User: The target is protein S100-A1, with this sequence: VSQLESAMESLIKVFHTYSSKEGDKYKLSKAELKSLLQGELNDFLSASKDPMVVEKIMSDLDENQDGEVDFQEFVVLVAALTVACNEFFIESMKN

The starting binder is a nanobody, numbered sequentially along its chain: QVQLVESGGGLVQAGGSLRLSCAASGFTSLILSMAWYRQAPGKEREWVAAILLSGSRTKYADSVKGRFTISRDNAKNTVYLQMNSLKPEDTAVYYCYVYSRGRYWGQGTQVTVSA

Modelled complex:
């Protein structure tokens, strides 16, 4: 198993750890999304200290407006954060 | 329609201070990071400082560490660059940069530091 495959597996497992706790096993409720962001991405997002961040993320990702976030939408968020972090990292390396 | 409005540039003597502001408006997606770049005459544009949405994650180019501070006001979608102990080599056009599912640049604001 390659390093990239392991990273993909970890991403999938994290999503399901939070999505499987209540309701629809394959989607994140707002409460589950909040828990995921606070537990896994708090450093990037300050999700524990700014509840408006969770609301803005839910609104941005919930395209079908069903109040939940599916895995595909979650991956879009992770990709956007990865791009932002990558630019941040690369520019700091050029010093 | 997306707008980045920079302000706070100007002429200042070496050792002085300036505070740049960039107000972001019209974004429909979450703003994930904001940064300042600068370009001196005859030089390539260079990164100066960046801040992630959290506000607790900041990074600085070595040439400005200890002198410049980046911060943001999430309620106003505004990023600031406090520039202290300015040197003539800090003279440049300073550009605001935003990442929000795309890359966005401001028009730039001139900072001139005289000896």
């Amino acid at each position: 198993v390659s390093q990239l495959e392991s990273a993909m597996e970890s991403l999938i497992k994290v999503f399901h750890t939070y999505s499987s706790k209540e309701g629809d096993k394959y989607k994140l409720s707002k409460a589950e999304l909040k828990s995921l962001l606070q537990g896994e991405l708090n450093d990037f997002l300050s999700a524990s200290k700014d509840p408006m961040v969770v609301e803005k993320i839910m609104s941005d990702l919930d395209e079908n407006q069903d109040g939940e976030v599916d895995f595909q939408e979650f991956v879009v968020l992770v990709a956007a954060l990865t791009v932002a972090c990558n630019e941040f990292f690369i520019e700091s390396m050029k010093n | 329609q997306v707008q980045l409005v920079e302000s706070g540039g100007g002429l200042v003597q070496a050792g002085g201070s300036l505070r740049l502001s960039c107000a972001a408006s019209g974004f429909t997606s979450l703003i994930l990071s904001m940064a300042w770049y600068r370009q001196a005459p005859g030089k390539e544009r260079e990164w100066v400082a960046a801040i992630l949405l959290s506000g607790s994650r900041t990074k600085y180019a070595d040439s400005v560490k200890g002198r410049f501070t980046i911060s943001r006001d999430n309620a106003k979608n505004t990023v600031y660059l406090q520039m202290n102990s300015l040197k003539p080599e800090d003279t440049a056009v300073y550009y605001c940069y935003v990442y929000s599912r795309g890359r966005y640049w401001g028009q730039g604001t001139q900072v001139t530091v005289s000896a």

Model: All the structures and outcomes discussed here are computed predictions, not laboratory measurements.

User: Binder S33 grazes target A84, R57 forms a salt bridge with target D43 and touches F44, and Y97 hydrogen-bonds to target E87. Is S33P+R57N+Y97F positive, negative or neutral for affinity?

Model: Strongly negative, by prediction. The variant has no reliable placement on the target. It removes a positive charge and a hydroxyl that both pair with target acids, and proline may distort CDR1, so any of the three mutations could be responsible.

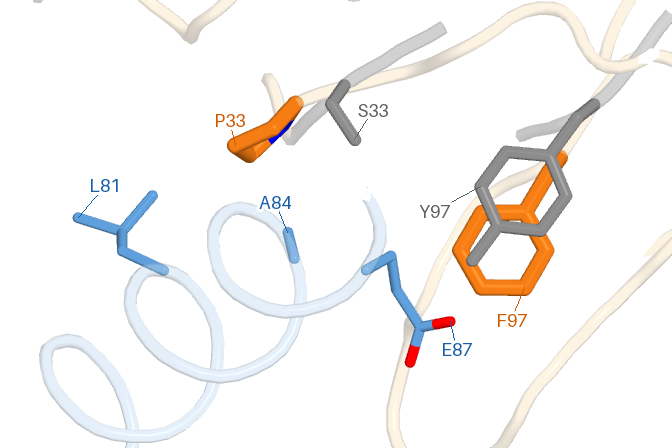
S33P and Y97F near target L81, A84 and E87, with old side chains gray, new ones orange and target residues blue. Only one of the repeated predictions is pictured each time, with dashes for its possible hydrogen bonds; only those that persist from model to model count as bonds in the text.

User: Binder S56 brushes target D43, and Y99 rests on target V83 and A84. How should S56K+Y99I compare with the starting design?

Model: Binding is likely impaired. No dependable pose emerges, so the contacts cannot say whether the added charge or the lost ring matters more.

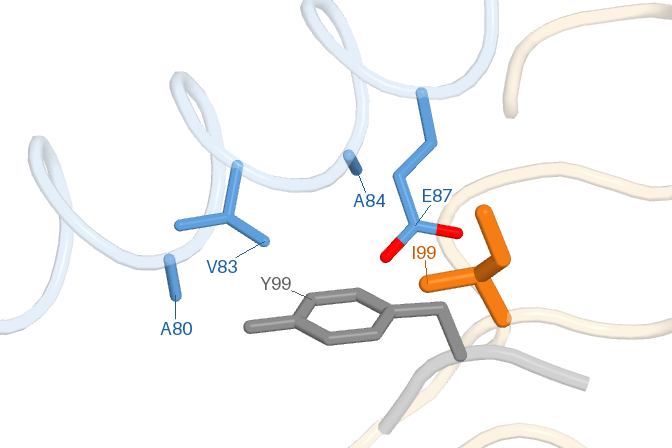
Y99I with target A80, V83, A84 and E87.

User: What would you expect from Y97W+Y99S, which replaces the tyrosines against target E87 and against V83 and A84?

Model: Expect weaker binding than the start. The pose is uncertain. Tryptophan may not reproduce the hydroxyl's bond to E87, and serine offers little to cover a nonpolar helix face.

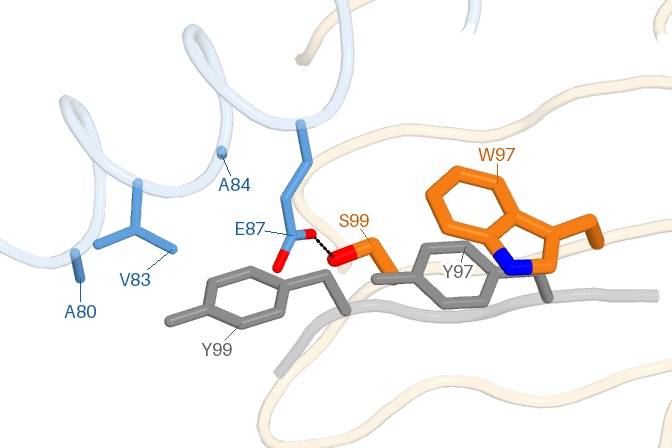
Y99S and Y97W with target A80, V83, A84 and E87.

User: Binder S54 lies against target L45 and S46, and R57 pairs with target D43. Does S54F+R57I outperform the starting design?

Model: No, it is predicted to do far worse, with no settled binding mode. Two polar CDR2 residues turn hydrophobic, which may cost the salt bridge and crowd the target near S46.

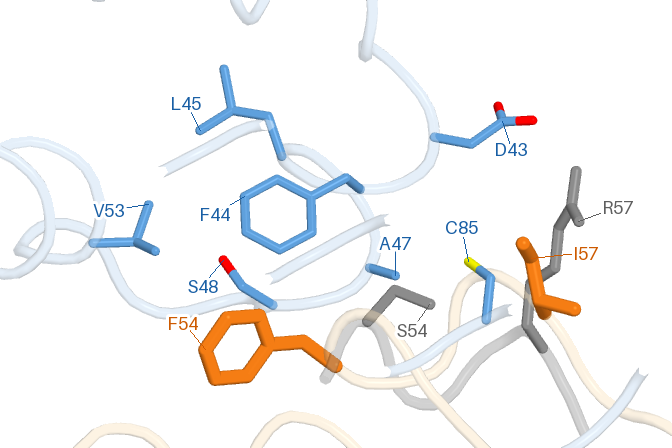
S54F and R57I with target D43, F44, L45 and their neighbors.

User: Binder S33 and Y99 both sit by target A84, the serine only just reaching it. How do you rate S33Y+Y99W?

Model: Negative, most likely. Its position on the target is unresolved. Enlarging both side chains beside the same helix may add more bulk than fits.

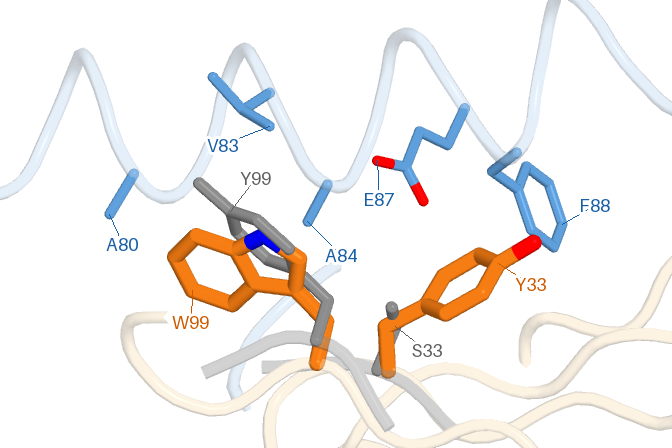
Y99W and S33Y with target A80, V83, A84, E87 and F88.

User: Binder L32 touches target A80, and S54 touches target L45 and S46. R101 and R103 form salt bridges with target D60 and E87, respectively. What is the expected outcome of L32F+S54N+R101Y+R103K?

Model: Likely improved over the start, making it the best design so far. F32 spreads across target L77, A80 and L81, while Y101 hydrogen-bonds to D60 and covers V76 and A80. K103 keeps the E87 salt bridge, and N54 touches S46. The backbones of binder T28 and L30 gain hydrogen bonds to target K56 and D60. The rings plausibly bury more hydrophobic surface, though no mutation is tested alone.

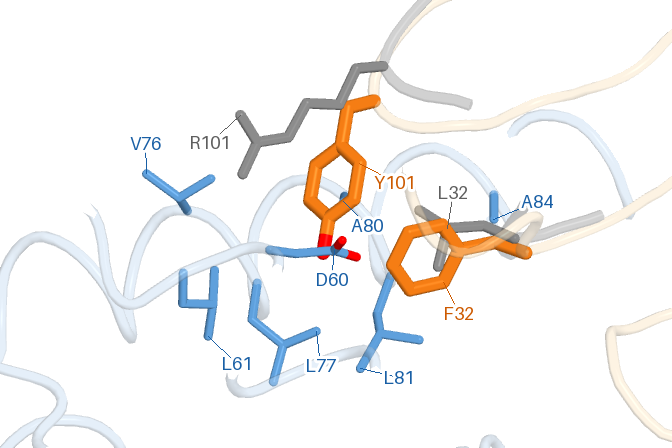
R101Y and L32F with target D60, L61, V76, L77, A80, L81 and A84.

User: In that design, S29 skims target K56 and D60, and L53 contacts target L45 and V53. What would S29D+L53P do?

Model: Probably weaken binding. D29 puts a negative charge beside target D60, P53 keeps L45 but loses V53, and binder T28 loses its bond to K56. Charge repulsion is a plausible cause, and proline may also constrain CDR2.

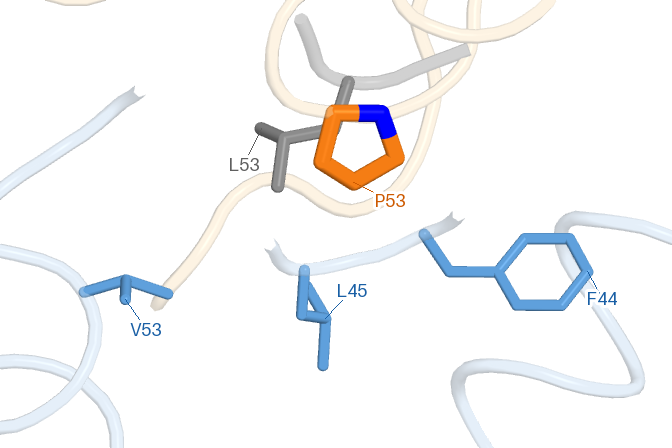
L53P with target F44, L45 and V53.

User: Binder F27 and S29 lightly touch target K56, S33 grazes target A84, and L53 meets target L45 and V53. Does F27R+S29Y+S33W+L53R beat the best design so far?

Model: No, predicted binding falls sharply, and no trustworthy pose remains. Tryptophan may be too large at 33, and the arginines bring charge near target K56 and a hydrophobic patch.

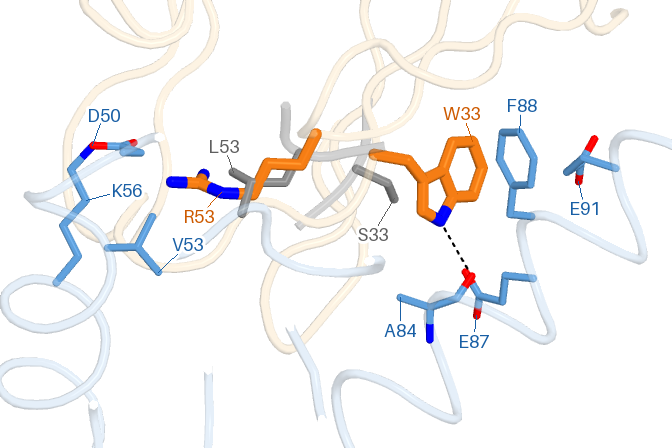
S33W and L53R with target D50, V53, K56, A84, E87, F88 and E91.

User: Binder A50 sits against target F88, and Y101 bonds to target D60 while covering V76 and A80. How does A50D+Y101H rate for affinity?

Model: Negative, most likely. H101 keeps the hydrogen bond but gives up the nonpolar contacts, and binder D50 places a charge against F88. Both plausibly hurt, despite new hydrogen bonds from binder N54 and S56.

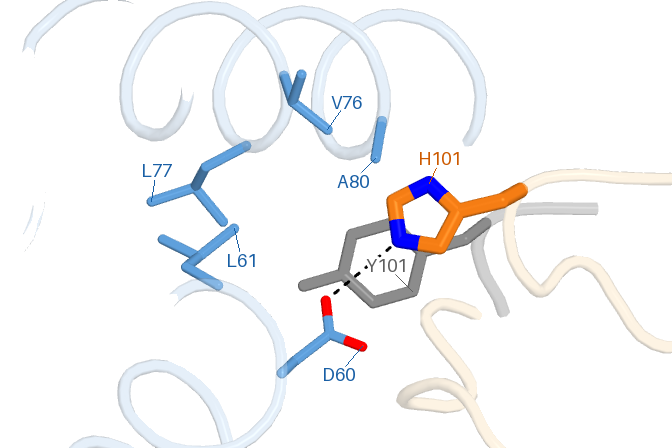
Y101H with target D60, L61, V76, L77 and A80.

User: Binder S29 is at the fringe of target K56 and D60, and L53 leans on target L45 and V53. How should S29Y+L53G fare?

Model: Likely comparable to the best design so far, which stays in place. Y29 lies against target D60, G53 makes no lasting contact, and binder N54 and S56 bond to the target backbone at F44 and D43. Either the leucine is dispensable or these gains offset its loss.

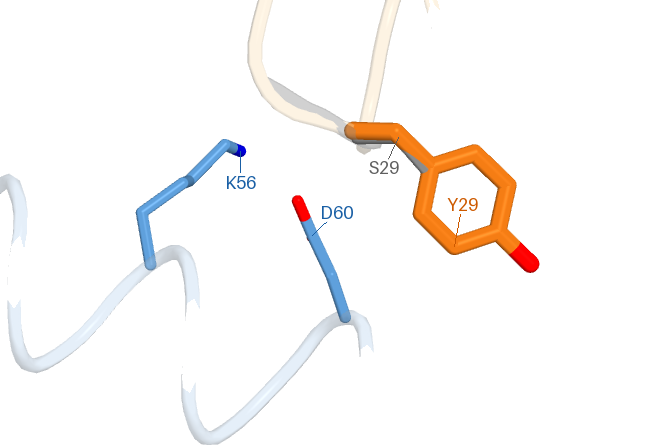
S29Y with target K56 and D60.

User: Binder T28 bonds through its backbone to target K56, S29 skims target D60, T58 brushes target F88, and Y99 covers target A80, V83 and A84. What do you expect from T28S+S29R+T58N+Y99F?

Model: Expect roughly unchanged binding, so these are not kept. S28, N58 and F99 preserve the old contacts, and R29 bonds to the backbone of target D60. The hydroxyl at 99 appears unnecessary.

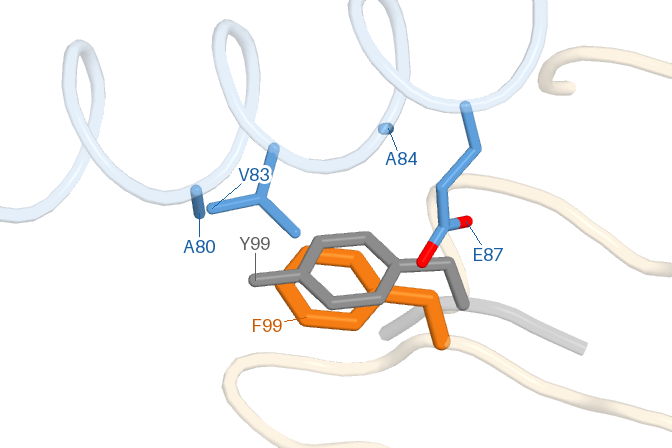
Y99F with target A80, V83, A84 and E87.

User: Binder R57 now only grazes target D43, F44 and F88, and T58 grazes F88. Does R57D+T58I outperform the best design so far?

Model: Yes, it is predicted to, and both mutations carry forward. D57 rests against target F88, I58 stays peripheral, and binder N54 bonds to the backbone of target D43, while T28 loses its bond to K56. The arginine's salt bridge was already gone, which may make it replaceable here. The contacts do not clearly explain the gain.

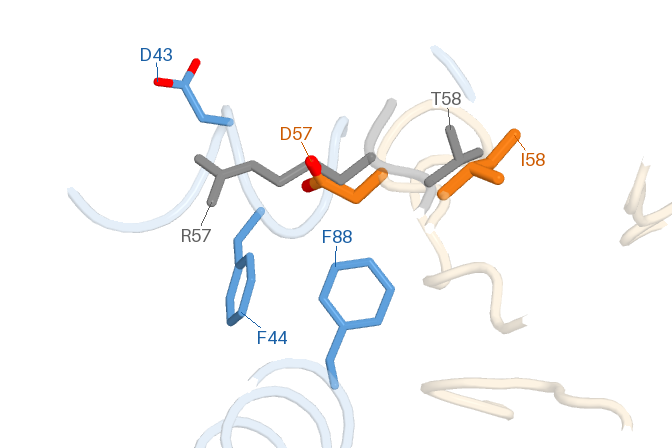
R57D and T58I with target D43, F44 and F88.

User: Binder L30 contacts target K56 and I57 and bonds through its backbone to D60. S33 grazes target A84, and L53 touches target L45. How do you rate L30I+S33L+L53A?

Model: Positive, most likely, and it becomes the best design so far. I30 retains I57 and the backbone bond, and L33 reaches target F88. A53 recedes from L45, while binder F32 gains L45 and A84. Leucine at 33 may fill space without the bulk of tyrosine or tryptophan, but the credit belongs to the combination.

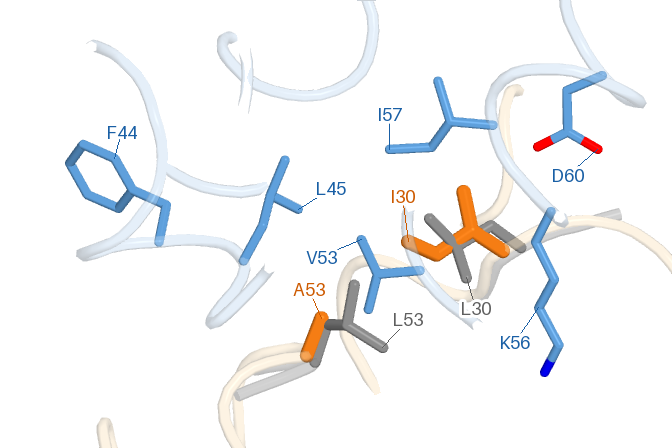
L30I and L53A with target F44, L45, V53, K56, I57 and D60.

User: Binder L52 lies on target F88, and Y99 spans target A80, V83 and A84. What is the expected outcome of L52T+Y99T?

Model: Likely much impaired. T52 still touches F88, and T99 keeps A84 and bonds to E87 but leaves A80 and V83. Binder N54 loses its hold on target D43 and F44. Smaller, more polar side chains probably cover these hydrophobic surfaces poorly.

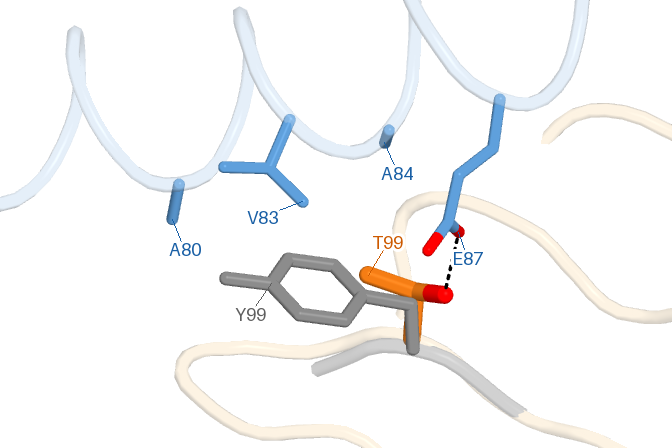
Y99T with target A80, V83, A84 and E87.

User: Binder Y99 still has those contacts, and S100 has no consistent partner. What would you expect from Y99I+S100N?

Model: Expect stronger binding, probably, so both are kept. I99 sits against target A84 and E87, and N100 brushes A80. Binder L33 gains target A84 as F32 leaves it, and Y101 reaches target L61. Isoleucine may let its neighbors settle more closely. Y99I fared worse alongside S56K in the starting design, so its value may depend on the surrounding residues.

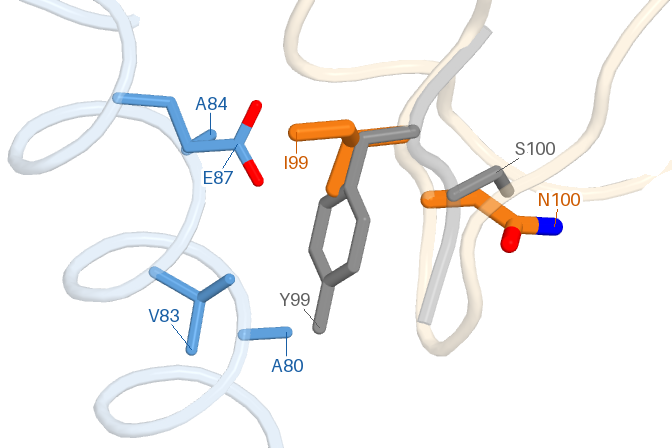
Y99I and S100N with target A80, V83, A84 and E87.

User: Binder F32 nestles among target L45, L77, A80 and L81, and A50 meets target F88. Does F32D+A50F beat the best design so far?

Model: No, it is predicted to be far worse, and its placement is unreliable. Aspartate would bury a charge in a hydrophobic pocket, and phenylalanine may not fit where alanine already reaches F88.

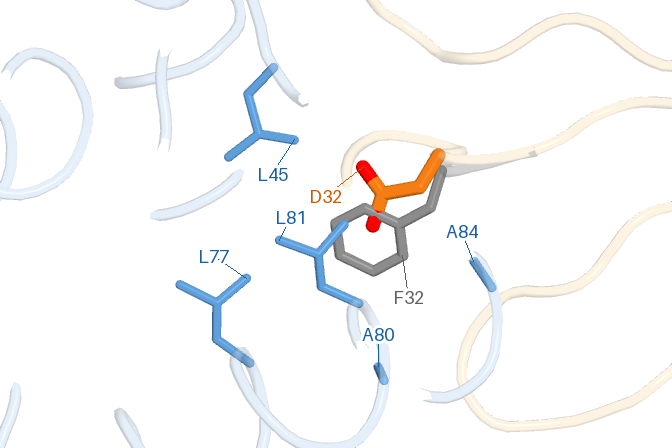
F32D laid onto the earlier design's pose, with target L45, L77, A80, L81 and A84.

User: Binder A50 and L52 contact target F88, with L52 also on F89. N54 bonds to the backbone of target D43, and Y101 engages target D60, L61, V76 and A80. How does A50N+L52V+N54D+Y101R rate?

Model: Strongly negative, most likely, with no convincing pose. The mutations could disturb packing around F88, remove a hydrogen-bond donor near acidic D43 and lose the ring at 101. Their effects cannot be separated.

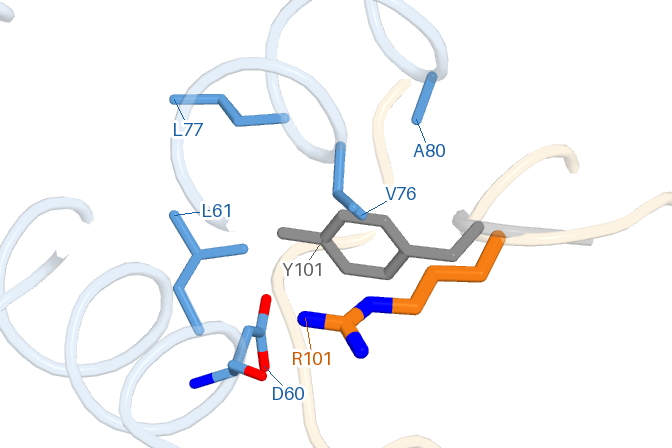
Y101R laid onto the earlier design's pose, with target D60, L61, V76, L77 and A80.

User: Which design is best overall, and what does this target want from a binder?

Model: The best carries L30I+L32F+S33L+L53A+S54N+R57D+T58I+Y99I+S100N+R101Y+R103K. It has a confidently modelled interface and is predicted to bind far better than the start: QVQLVESGGGLVQAGGSLRLSCAASGFTSIIFLMAWYRQAPGKEREWVAAILANGSDIKYADSVKGRFTISRDNAKNTVYLQMNSLKPEDTAVYYCYVINYGKYWGQGTQVTVSA

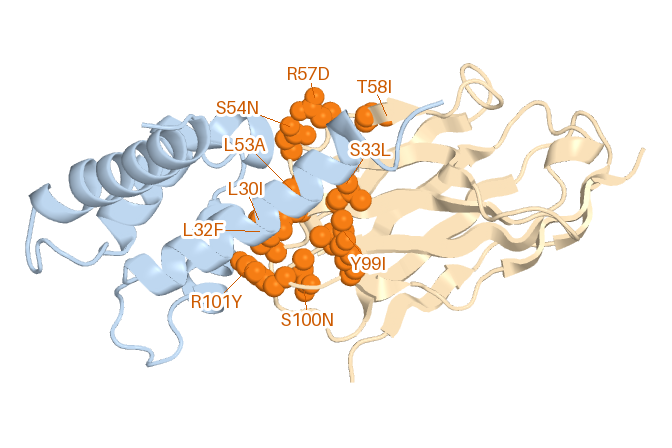
The final complex, with the target pale blue, the binder pale orange and side chains that differ from the start as orange spheres.

The predictions favor hydrophobic coverage of the target's helices. Binder F32 fills the pocket of target L45, L77, A80 and L81, and I30 meets target V53 and I57. Small A50 and aliphatic L33 and L52 gather around target F88, with D57 and K59 alongside. Position 99 suits a hydrophobic side chain over target A84, though not necessarily a ring.

They also favor polar partners at the edges: binder Y97 and K103 for target E87, N54 for the backbone of target D43, and Y101 for target D60, where its ring also covers L61, V76 and A80.

Variants fare worse with an acid at binder 29 or 32, large rings at 33, anything bigger than alanine at 50, smaller residues at 52, serine or threonine at 99, or replacements for Y97 or Y101. Each of these comes with other mutations, so they are cautions inferred from combinations.